# Swapping residues in an antibody against a HicA toxin

The target is a type II toxin-antitoxin system HicA family toxin from Thermaceae.

Target sequence: MGRKRKLLEKLRRLPPEMSYEEVELLLTSFGFEHVRSKGSHHQFRHFRGTKLTVPKHGGQMVKRTYLRQVLEALEKVTGKAVEELLEEA

Starting antibody Fv, numbered sequentially along each chain: VH: EVQLVESGGGLVQPGGSLRLSCAASGFKLKFFDMNWVRQAPGKGLEWVGQIKIKKNSYTTHYAESVKGRFTISRDDSKNSLYLQMNSLKTEDTAVYYCARRSVSTTSTFYWGQGTTVTVSS VL: DIVMTQTPLSLSVTPGQPASISCKSSQSLVDDLGFNQLNWVLQKPGQSPQRLIYEASNRDSGVPDRFSGSGSGTDFTLKISRVEAEDVGVYYCMQLLNLVTFGQGTKLEIK

Structure prediction before any mutation:
Amino acid sequence: MGRKRKLLEKLRRLPPEMSYEEVELLLTSFGFEHVRSKGSHHQFRHFRGTKLTVPKHGGQMVKRTYLRQVLEALEKVTGKAVEELLEEA
Amino acid sequence: EVQLVESGGGLVQPGGSLRLSCAASGFKLKFFDMNWVRQAPGKGLEWVGQIKIKKNSYTTHYAESVKGRFTISRDDSKNSLYLQMNSLKTEDTAVYYCARRSVSTTSTFYWGQGTTVTVSS
Amino acid sequence: DIVMTQTPLSLSVTPGQPASISCKSSQSLVDDLGFNQLNWVLQKPGQSPQRLIYEASNRDSGVPDRFSGSGSGTDFTLKISRVEAEDVGVYYCMQLLNLVTFGQGTKLEIK
Repeated sequence: MGRKRKLLEKLRRLPPEMSYEEVELLLTSFGFEHVRSKGSHHQFRHFRGTKLTVPKHGGQMVKRTYLRQVLEALEKVTGKAVEELLEEA
Repeated sequence: EVQLVESGGGLVQPGGSLRLSCAASGFKLKFFDMNWVRQAPGKGLEWVGQIKIKKNSYTTHYAESVKGRFTISRDDSKNSLYLQMNSLKTEDTAVYYCARRSVSTTSTFYWGQGTTVTVSS
Repeated sequence: DIVMTQTPLSLSVTPGQPASISCKSSQSLVDDLGFNQLNWVLQKPGQSPQRLIYEASNRDSGVPDRFSGSGSGTDFTLKISRVEAEDVGVYYCMQLLNLVTFGQGTKLEIK
């Protein structure tokens, strides 16, 4: 319960990076599935069709540029701003 | 499901006034900058104006072609966006779309269904 | 104001052939974070506009792989590798860096 909210708050701040594990947990909690990996590139798919590739930097981290794409994907699949998702969490 | 539904279009004489509404559902309007875009028959898309969220003091901006005649307002408690159009000209004949613009993500639009305004003698 | 210039204004393409649409802005569309604030939008006949490409090169979900966007700064291109009948409509580039401006549109027809 509180972990989803904490990860969402962290993502909203768009830090220089987040761990891949944090990003994966957040994506799966919103209905994304990890489909495959090609090297450092991890592909996710939402049951509504949204696709997202999450590259790891340094083997473990996801850089801000890709965190913006994660945030966009969450808004797309829910239809809601992250601030509204936080109010519901 | 996310929806934006425009209403209030119709036939009006030059020099007249009309008020368009845009009802939002499936999300809270208060978190999005809102835009009006129009399309004259057989023509391209033309941005009309925007209104920002409360955090940015509801600041408005307008295309030069409508400045001084059109006023955008919002009522976040009613989840609604408005366009007051005064001193209408035949050139204002168009389909009017409302659109939301993300502020916390990439700046992308989600488009409404459109409402038709005809300004004719 | 940022001016957006689109070329060509119309295209007639044999099915299966490529198409390319150019969009040029009067100023750089790169924001403070290094992202190009340029979208491509398709309006199919009788429909509201729909998103195709955001930030110059990212396909919106559900957009076929035959669509690709490229470019940076002031020069942008939308390419369709093999045009299909369902691709007919008017394609607009739009800048979102400072207010919003649309290109004139490019009408794509099959012939």

All structures and binding effects here are computed, and none has been tested experimentally.

## Light-chain F35Y

Light-chain Phe35, in CDR-L1, rests against target Thr65 and Arg68. The prediction flags F35Y as probably far looser than the parent, our starting design. No reliable bound arrangement emerges, perhaps because the added hydroxyl has no room.

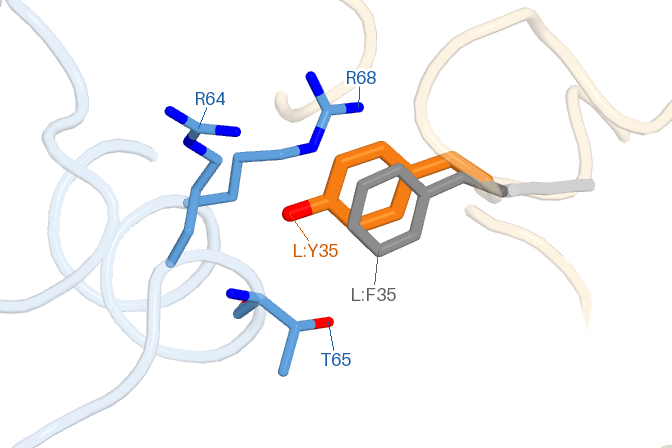
Light-chain F35Y on the parent's pose, with the old side chain gray, the new one orange, and target Arg64, Thr65 and Arg68 blue. Each close-up shows one of several predicted models, with close polar atoms joined by dashes; the text goes by what most predictions agree on, which may be fewer bonds.

## Heavy-chain T106W

Heavy-chain Thr106, in CDR-H3, touches and hydrogen-bonds to target Glu72. With T106W, the binder is predicted to hold the target much less firmly. The modeled complex becomes uncertain, suggesting that tryptophan is too bulky here.

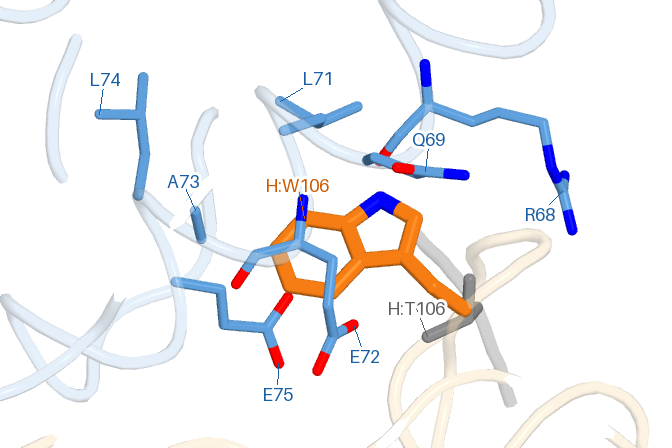
Heavy-chain T106W on the parent's pose, near target Arg68, Leu71, Glu72 and Glu75.

## Heavy-chain S102I

Heavy-chain Ser102, in CDR-H3, hydrogen-bonds to target Glu75. For S102I, the computed result is a loss in binding relative to the parent.

Isoleucine lacks the hydroxyl and only grazes target Glu72 and Glu75. Heavy-chain Val103 now meets Glu72 and heavy-chain Ser104 bonds to Glu75, but Glu75 loses its packing with heavy-chain Phe32 and its salt bridge with heavy-chain Arg100. The new contacts apparently cannot make up for a greasy side chain among acids.

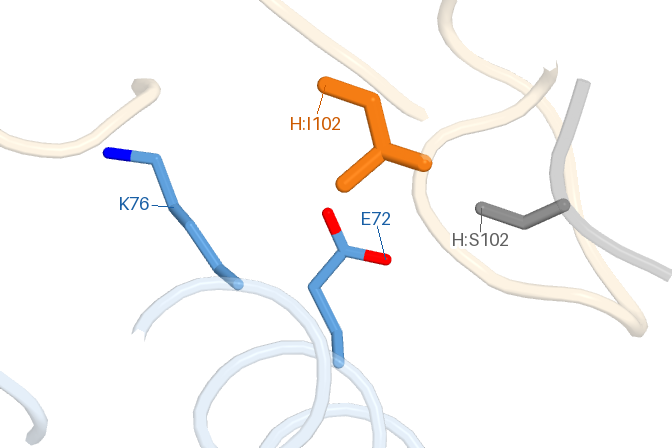
Heavy-chain S102I near target Glu72 and Lys76, with the parent laid onto the new pose.

## Light-chain F35P

This candidate puts proline in place of light-chain Phe35, the ring against target Thr65 and Arg68. It is predicted to bind far worse than the parent, and it cannot be placed with confidence. Since tyrosine also fares badly, the site seems to prefer a plain aromatic ring.

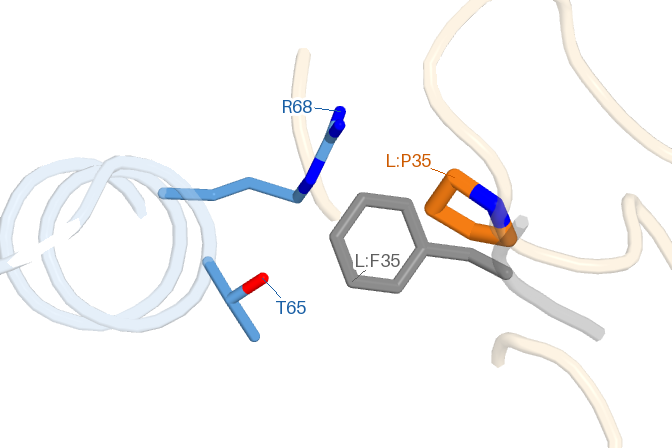
Light-chain F35P beside target Thr65 and Arg68.

## Heavy-chain K28Y

Heavy-chain Lys28, in CDR-H1, forms a salt bridge with target Glu87 and meets target Glu84 through packing and a backbone hydrogen bond. Modeling flags K28Y as probably much looser than the parent. No dependable complex results, plausibly because these acids lose a positive partner.

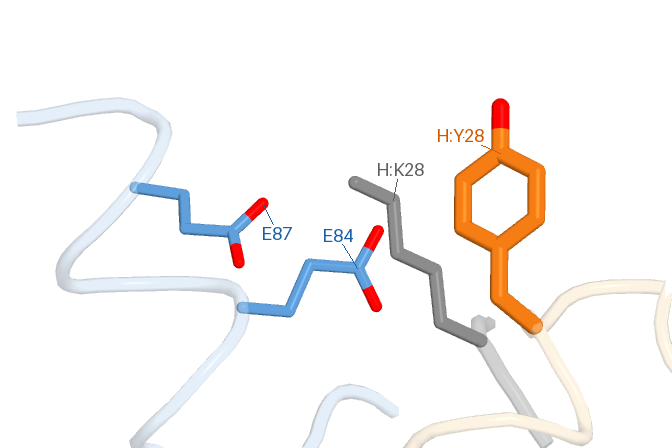
Heavy-chain K28Y beside target Glu84 and Glu87.

## Light-chain N98Q

Light-chain Asn98, in CDR-L3, has no lasting contact with the target. With N98Q, the binder is expected to hold on about as firmly as before. Glutamine does not engage the target either, which probably explains the tie, and the parent keeps asparagine.

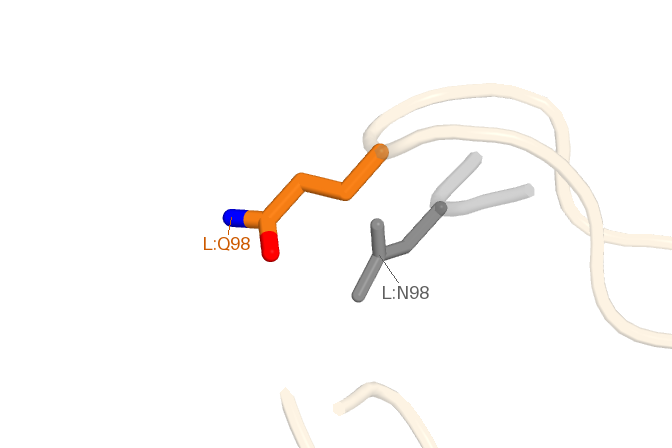
Light-chain N98Q, with no target residue close enough to draw.

## Light-chain L33F

Light-chain Leu33, in CDR-L1, just brushes target Arg68. For L33F, predicted binding shows a large loss against the parent. The bound position is unresolved. A rigid ring may crowd this edge, though leucine's faint contact does little to explain such a drop.

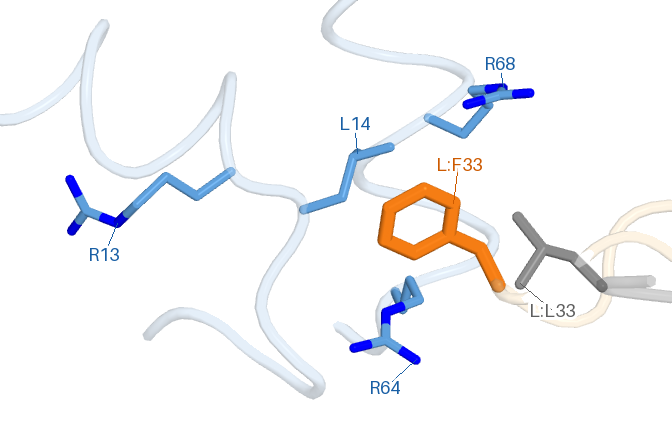
Light-chain L33F near target Arg13, Leu14, Arg64 and Arg68.

## Heavy-chain K28H + S102K

Heavy-chain Lys28 engages target Glu84 and Glu87, while heavy-chain Ser102 bonds to target Glu75. The candidate carrying K28H + S102K falls far short of the parent in predicted binding. It yields no trustworthy complex. Mostly neutral histidine may forfeit the salt bridge, and lysine may be too long to replace serine, but the effects cannot be separated.

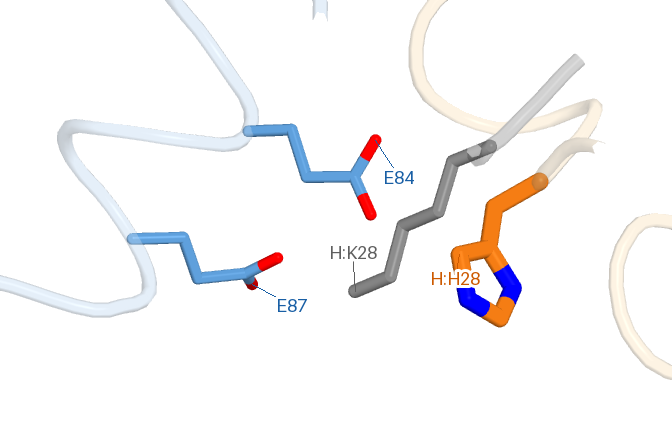
Heavy-chain K28H beside target Glu84 and Glu87.

## Heavy-chain S104T

Heavy-chain Ser104, in CDR-H3, only skims target Leu71, Glu75, Val82 and Glu83. The prediction flags S104T as probably tighter, and this candidate becomes the parent.

Threonine nestles against target Val82 and hydrogen-bonds to target Glu83. Its extra methyl likely fills a small gap while the hydroxyl serves the acid. Elsewhere, light-chain Phe35 gains packing with target Arg64, as does light-chain Glu55 with target Arg68, and light-chain Arg51 is no longer near the like charge of target Lys76. Target Glu75 loses its contacts with heavy-chain Phe32 and Arg100, so those appear dispensable.

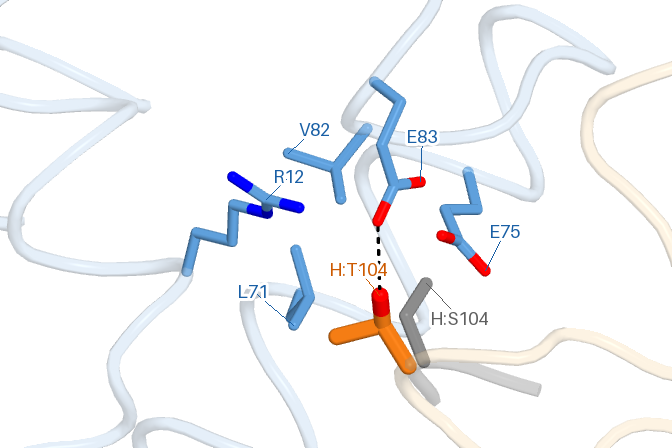
Heavy-chain S104T among target Leu71, Glu75, Val82 and Glu83.

## Heavy-chain F31E

Heavy-chain Phe31, in CDR-H1, lies across target Ala81, Glu83, Glu84 and Glu87. With F31E, the modeled grip is far weaker than the parent's. No convincing complex forms, probably because the swap removes a broad packing surface and pushes negative charge into an acidic patch.

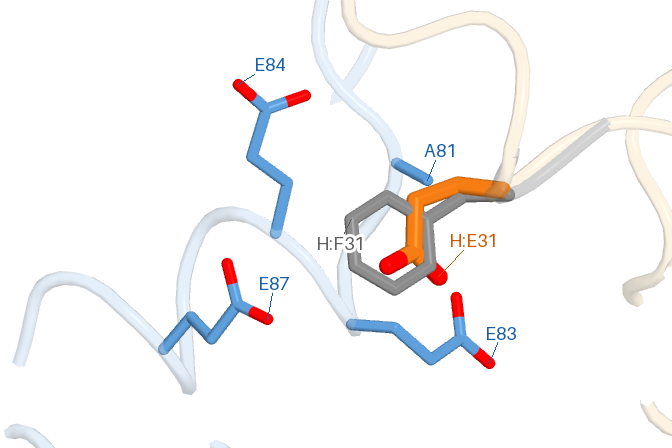
Heavy-chain F31E on the parent's pose, beside target Ala81, Glu83, Glu84 and Glu87.

## Heavy-chain T108S

In the current parent, heavy-chain Thr108 of CDR-H3 hydrogen-bonds to target Glu72. For T108S, the computed result is a gain in binding, and the swap is carried forward. Serine makes only glancing contact with Glu72, so the contacts do not explain the gain. Shedding the methyl may let the loop settle more comfortably.

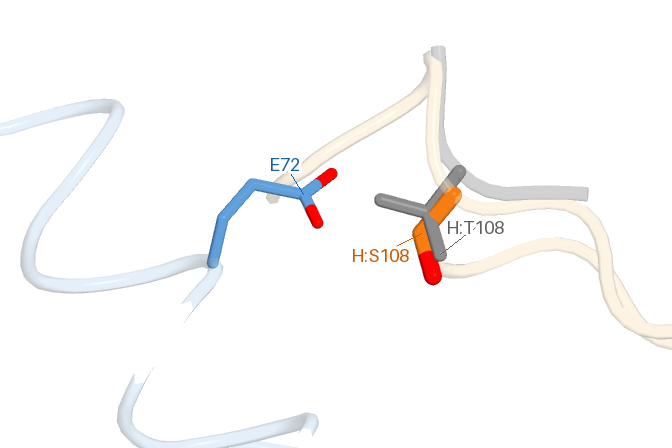
Heavy-chain T108S beside target Glu72.

## Heavy-chain T106P + light-chain L33K

Heavy-chain Thr106 now only grazes target Arg68, and light-chain Leu33 lightly touches target Leu14, Arg64 and Arg68. The candidate carrying T106P + L33K outperforms the parent in predicted binding and takes its place.

Both new residues brush target Arg68, the lysine also skims target Leu14, and heavy-chain Thr104 gains packing against target Leu71. Proline might steady CDR-H3, and lysine might suit an exposed edge, but neither swap can be credited alone.

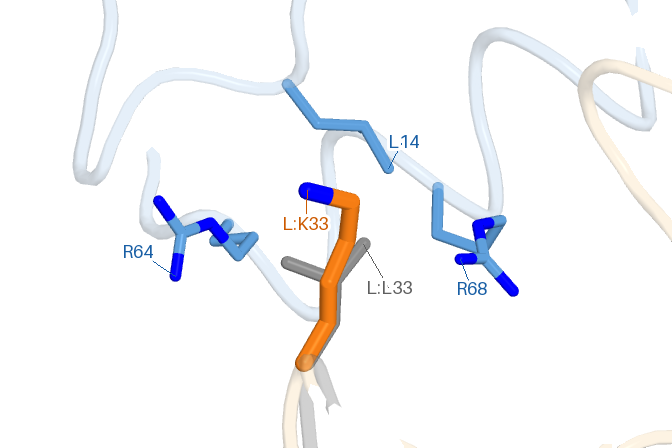
Light-chain L33K near target Leu14, Arg64 and Arg68.

## Heavy-chain S108V

Heavy-chain Ser108 sits at the fringe of target Glu72 and Glu75. Modeling flags S108V as probably far looser than the parent.

Valine presses against Glu72, but the light chain pays: Phe35 and Glu55 lose their packing with target Arg64 and Arg68, respectively, and Asn58 loses a hydrogen bond to target Gln69. Serine also outdoes threonine here, so a branched side chain may nudge the interface out of register.

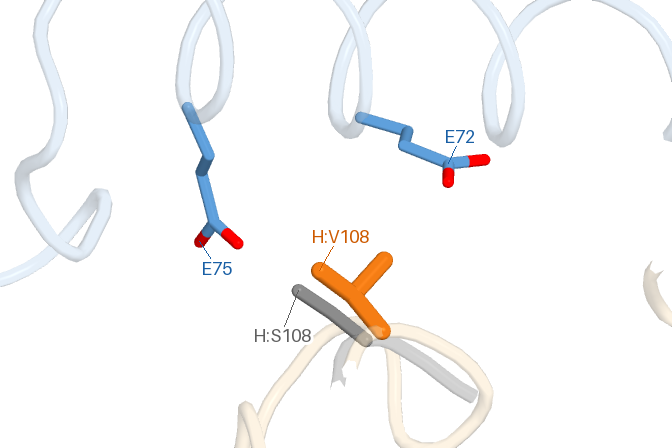
Heavy-chain S108V beside target Glu72 and Glu75.

## Heavy-chain F27Y + F31N

In CDR-H1, heavy-chain Phe27 leans on target Lys80, and heavy-chain Phe31 covers target Ala81, Glu83, Glu84 and Glu87. With F27Y + F31N, the binder is predicted to hold less firmly. Tyrosine keeps the Lys80 contact, while asparagine reaches only Ala81 and Glu83. That smaller footprint is the likelier cause, although neither swap is tested alone.

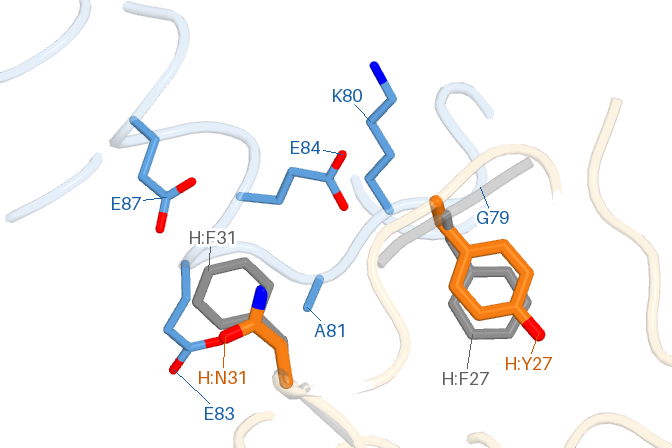
Heavy-chain F27Y + F31N near target Lys80, Ala81, Glu83, Glu84 and Glu87.

## Heavy-chain R100K + S108T

In CDR-H3, heavy-chain Arg100 hydrogen-bonds to the backbone of target Gly79, and heavy-chain Ser108 skims target Glu72 and Glu75. For R100K + S108T, computed binding shows a large loss relative to the parent.

Lysine keeps the backbone bond, and threonine bonds to Glu72. However, heavy-chain Lys30 loses its salt bridge to target Glu87, heavy-chain Thr104 leaves target Leu71, and light-chain Glu55 approaches the like charge of target Glu72. Branching at position 108 may again be costly, though the lysine could contribute.

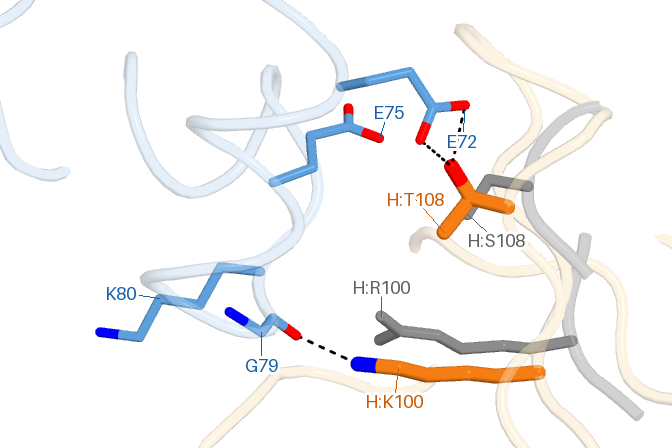
Heavy-chain R100K + S108T near target Glu72, Glu75, Gly79 and Lys80.

## Light-chain Y54E

Light-chain Tyr54, a framework residue, rests against target Glu72. The candidate carrying Y54E greatly underperforms the parent in predicted binding.

The new glutamate forms a salt bridge with target Lys76, but both it and light-chain Glu55 sit close to target Glu72. Heavy-chain Thr104 loses target Val82 and Glu83, and heavy-chain Thr105 loses target Leu71. Repulsion and lost packing likely outweigh the new bridge.

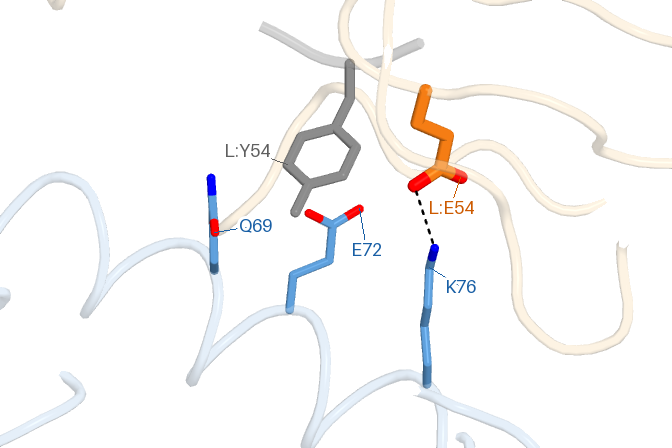
Light-chain Y54E near target Gln69, Glu72 and Lys76.

## The resulting design and what the target wants

The best design combines heavy-chain S104T + T106P + T108S with light-chain L33K. It is predicted to bind far better than the starting antibody, through a confidently modeled interface.

Final sequence: VH: EVQLVESGGGLVQPGGSLRLSCAASGFKLKFFDMNWVRQAPGKGLEWVGQIKIKKNSYTTHYAESVKGRFTISRDDSKNSLYLQMNSLKTEDTAVYYCARRSVTTPSSFYWGQGTTVTVSS VL: DIVMTQTPLSLSVTPGQPASISCKSSQSLVDDKGFNQLNWVLQKPGQSPQRLIYEASNRDSGVPDRFSGSGSGTDFTLKISRVEAEDVGVYYCMQLLNLVTFGQGTKLEIK

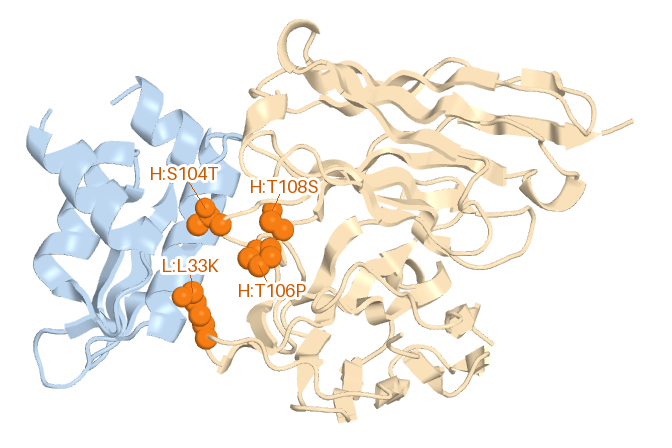
The final complex, with the target pale blue, the binder pale orange and the changed side chains as orange spheres.

Around target Ala81 to Glu87, the predictions favor a broad ring at heavy-chain 31, with lysines at heavy-chain 28 and 30 to meet the acids. In CDR-H3 they favor small hydroxyl side chains: Ser102 and Thr105 bond to target Glu75, Ser107 bonds to target Glu72, and Thr104 fits against target Leu71, Val82 and Glu83. Unbranched serine does best at heavy-chain 108, and proline is accommodated at 106, at least alongside light-chain Lys33.

On the light chain, the predictions favor Phe35 against target Arg64, Thr65 and Arg68, and Tyr54 against target Glu72. Light-chain Arg51, Glu55 and Asp60 supply opposite charges to target Glu72, Arg68 and Lys76, respectively.

They disfavor new acids facing the target's glutamates, large rings at heavy-chain 28 and 106 or light-chain 33, and branched side chains at heavy-chain 102 and 108. In these models, a new local contact is worth little if it unsettles the rest of the interface.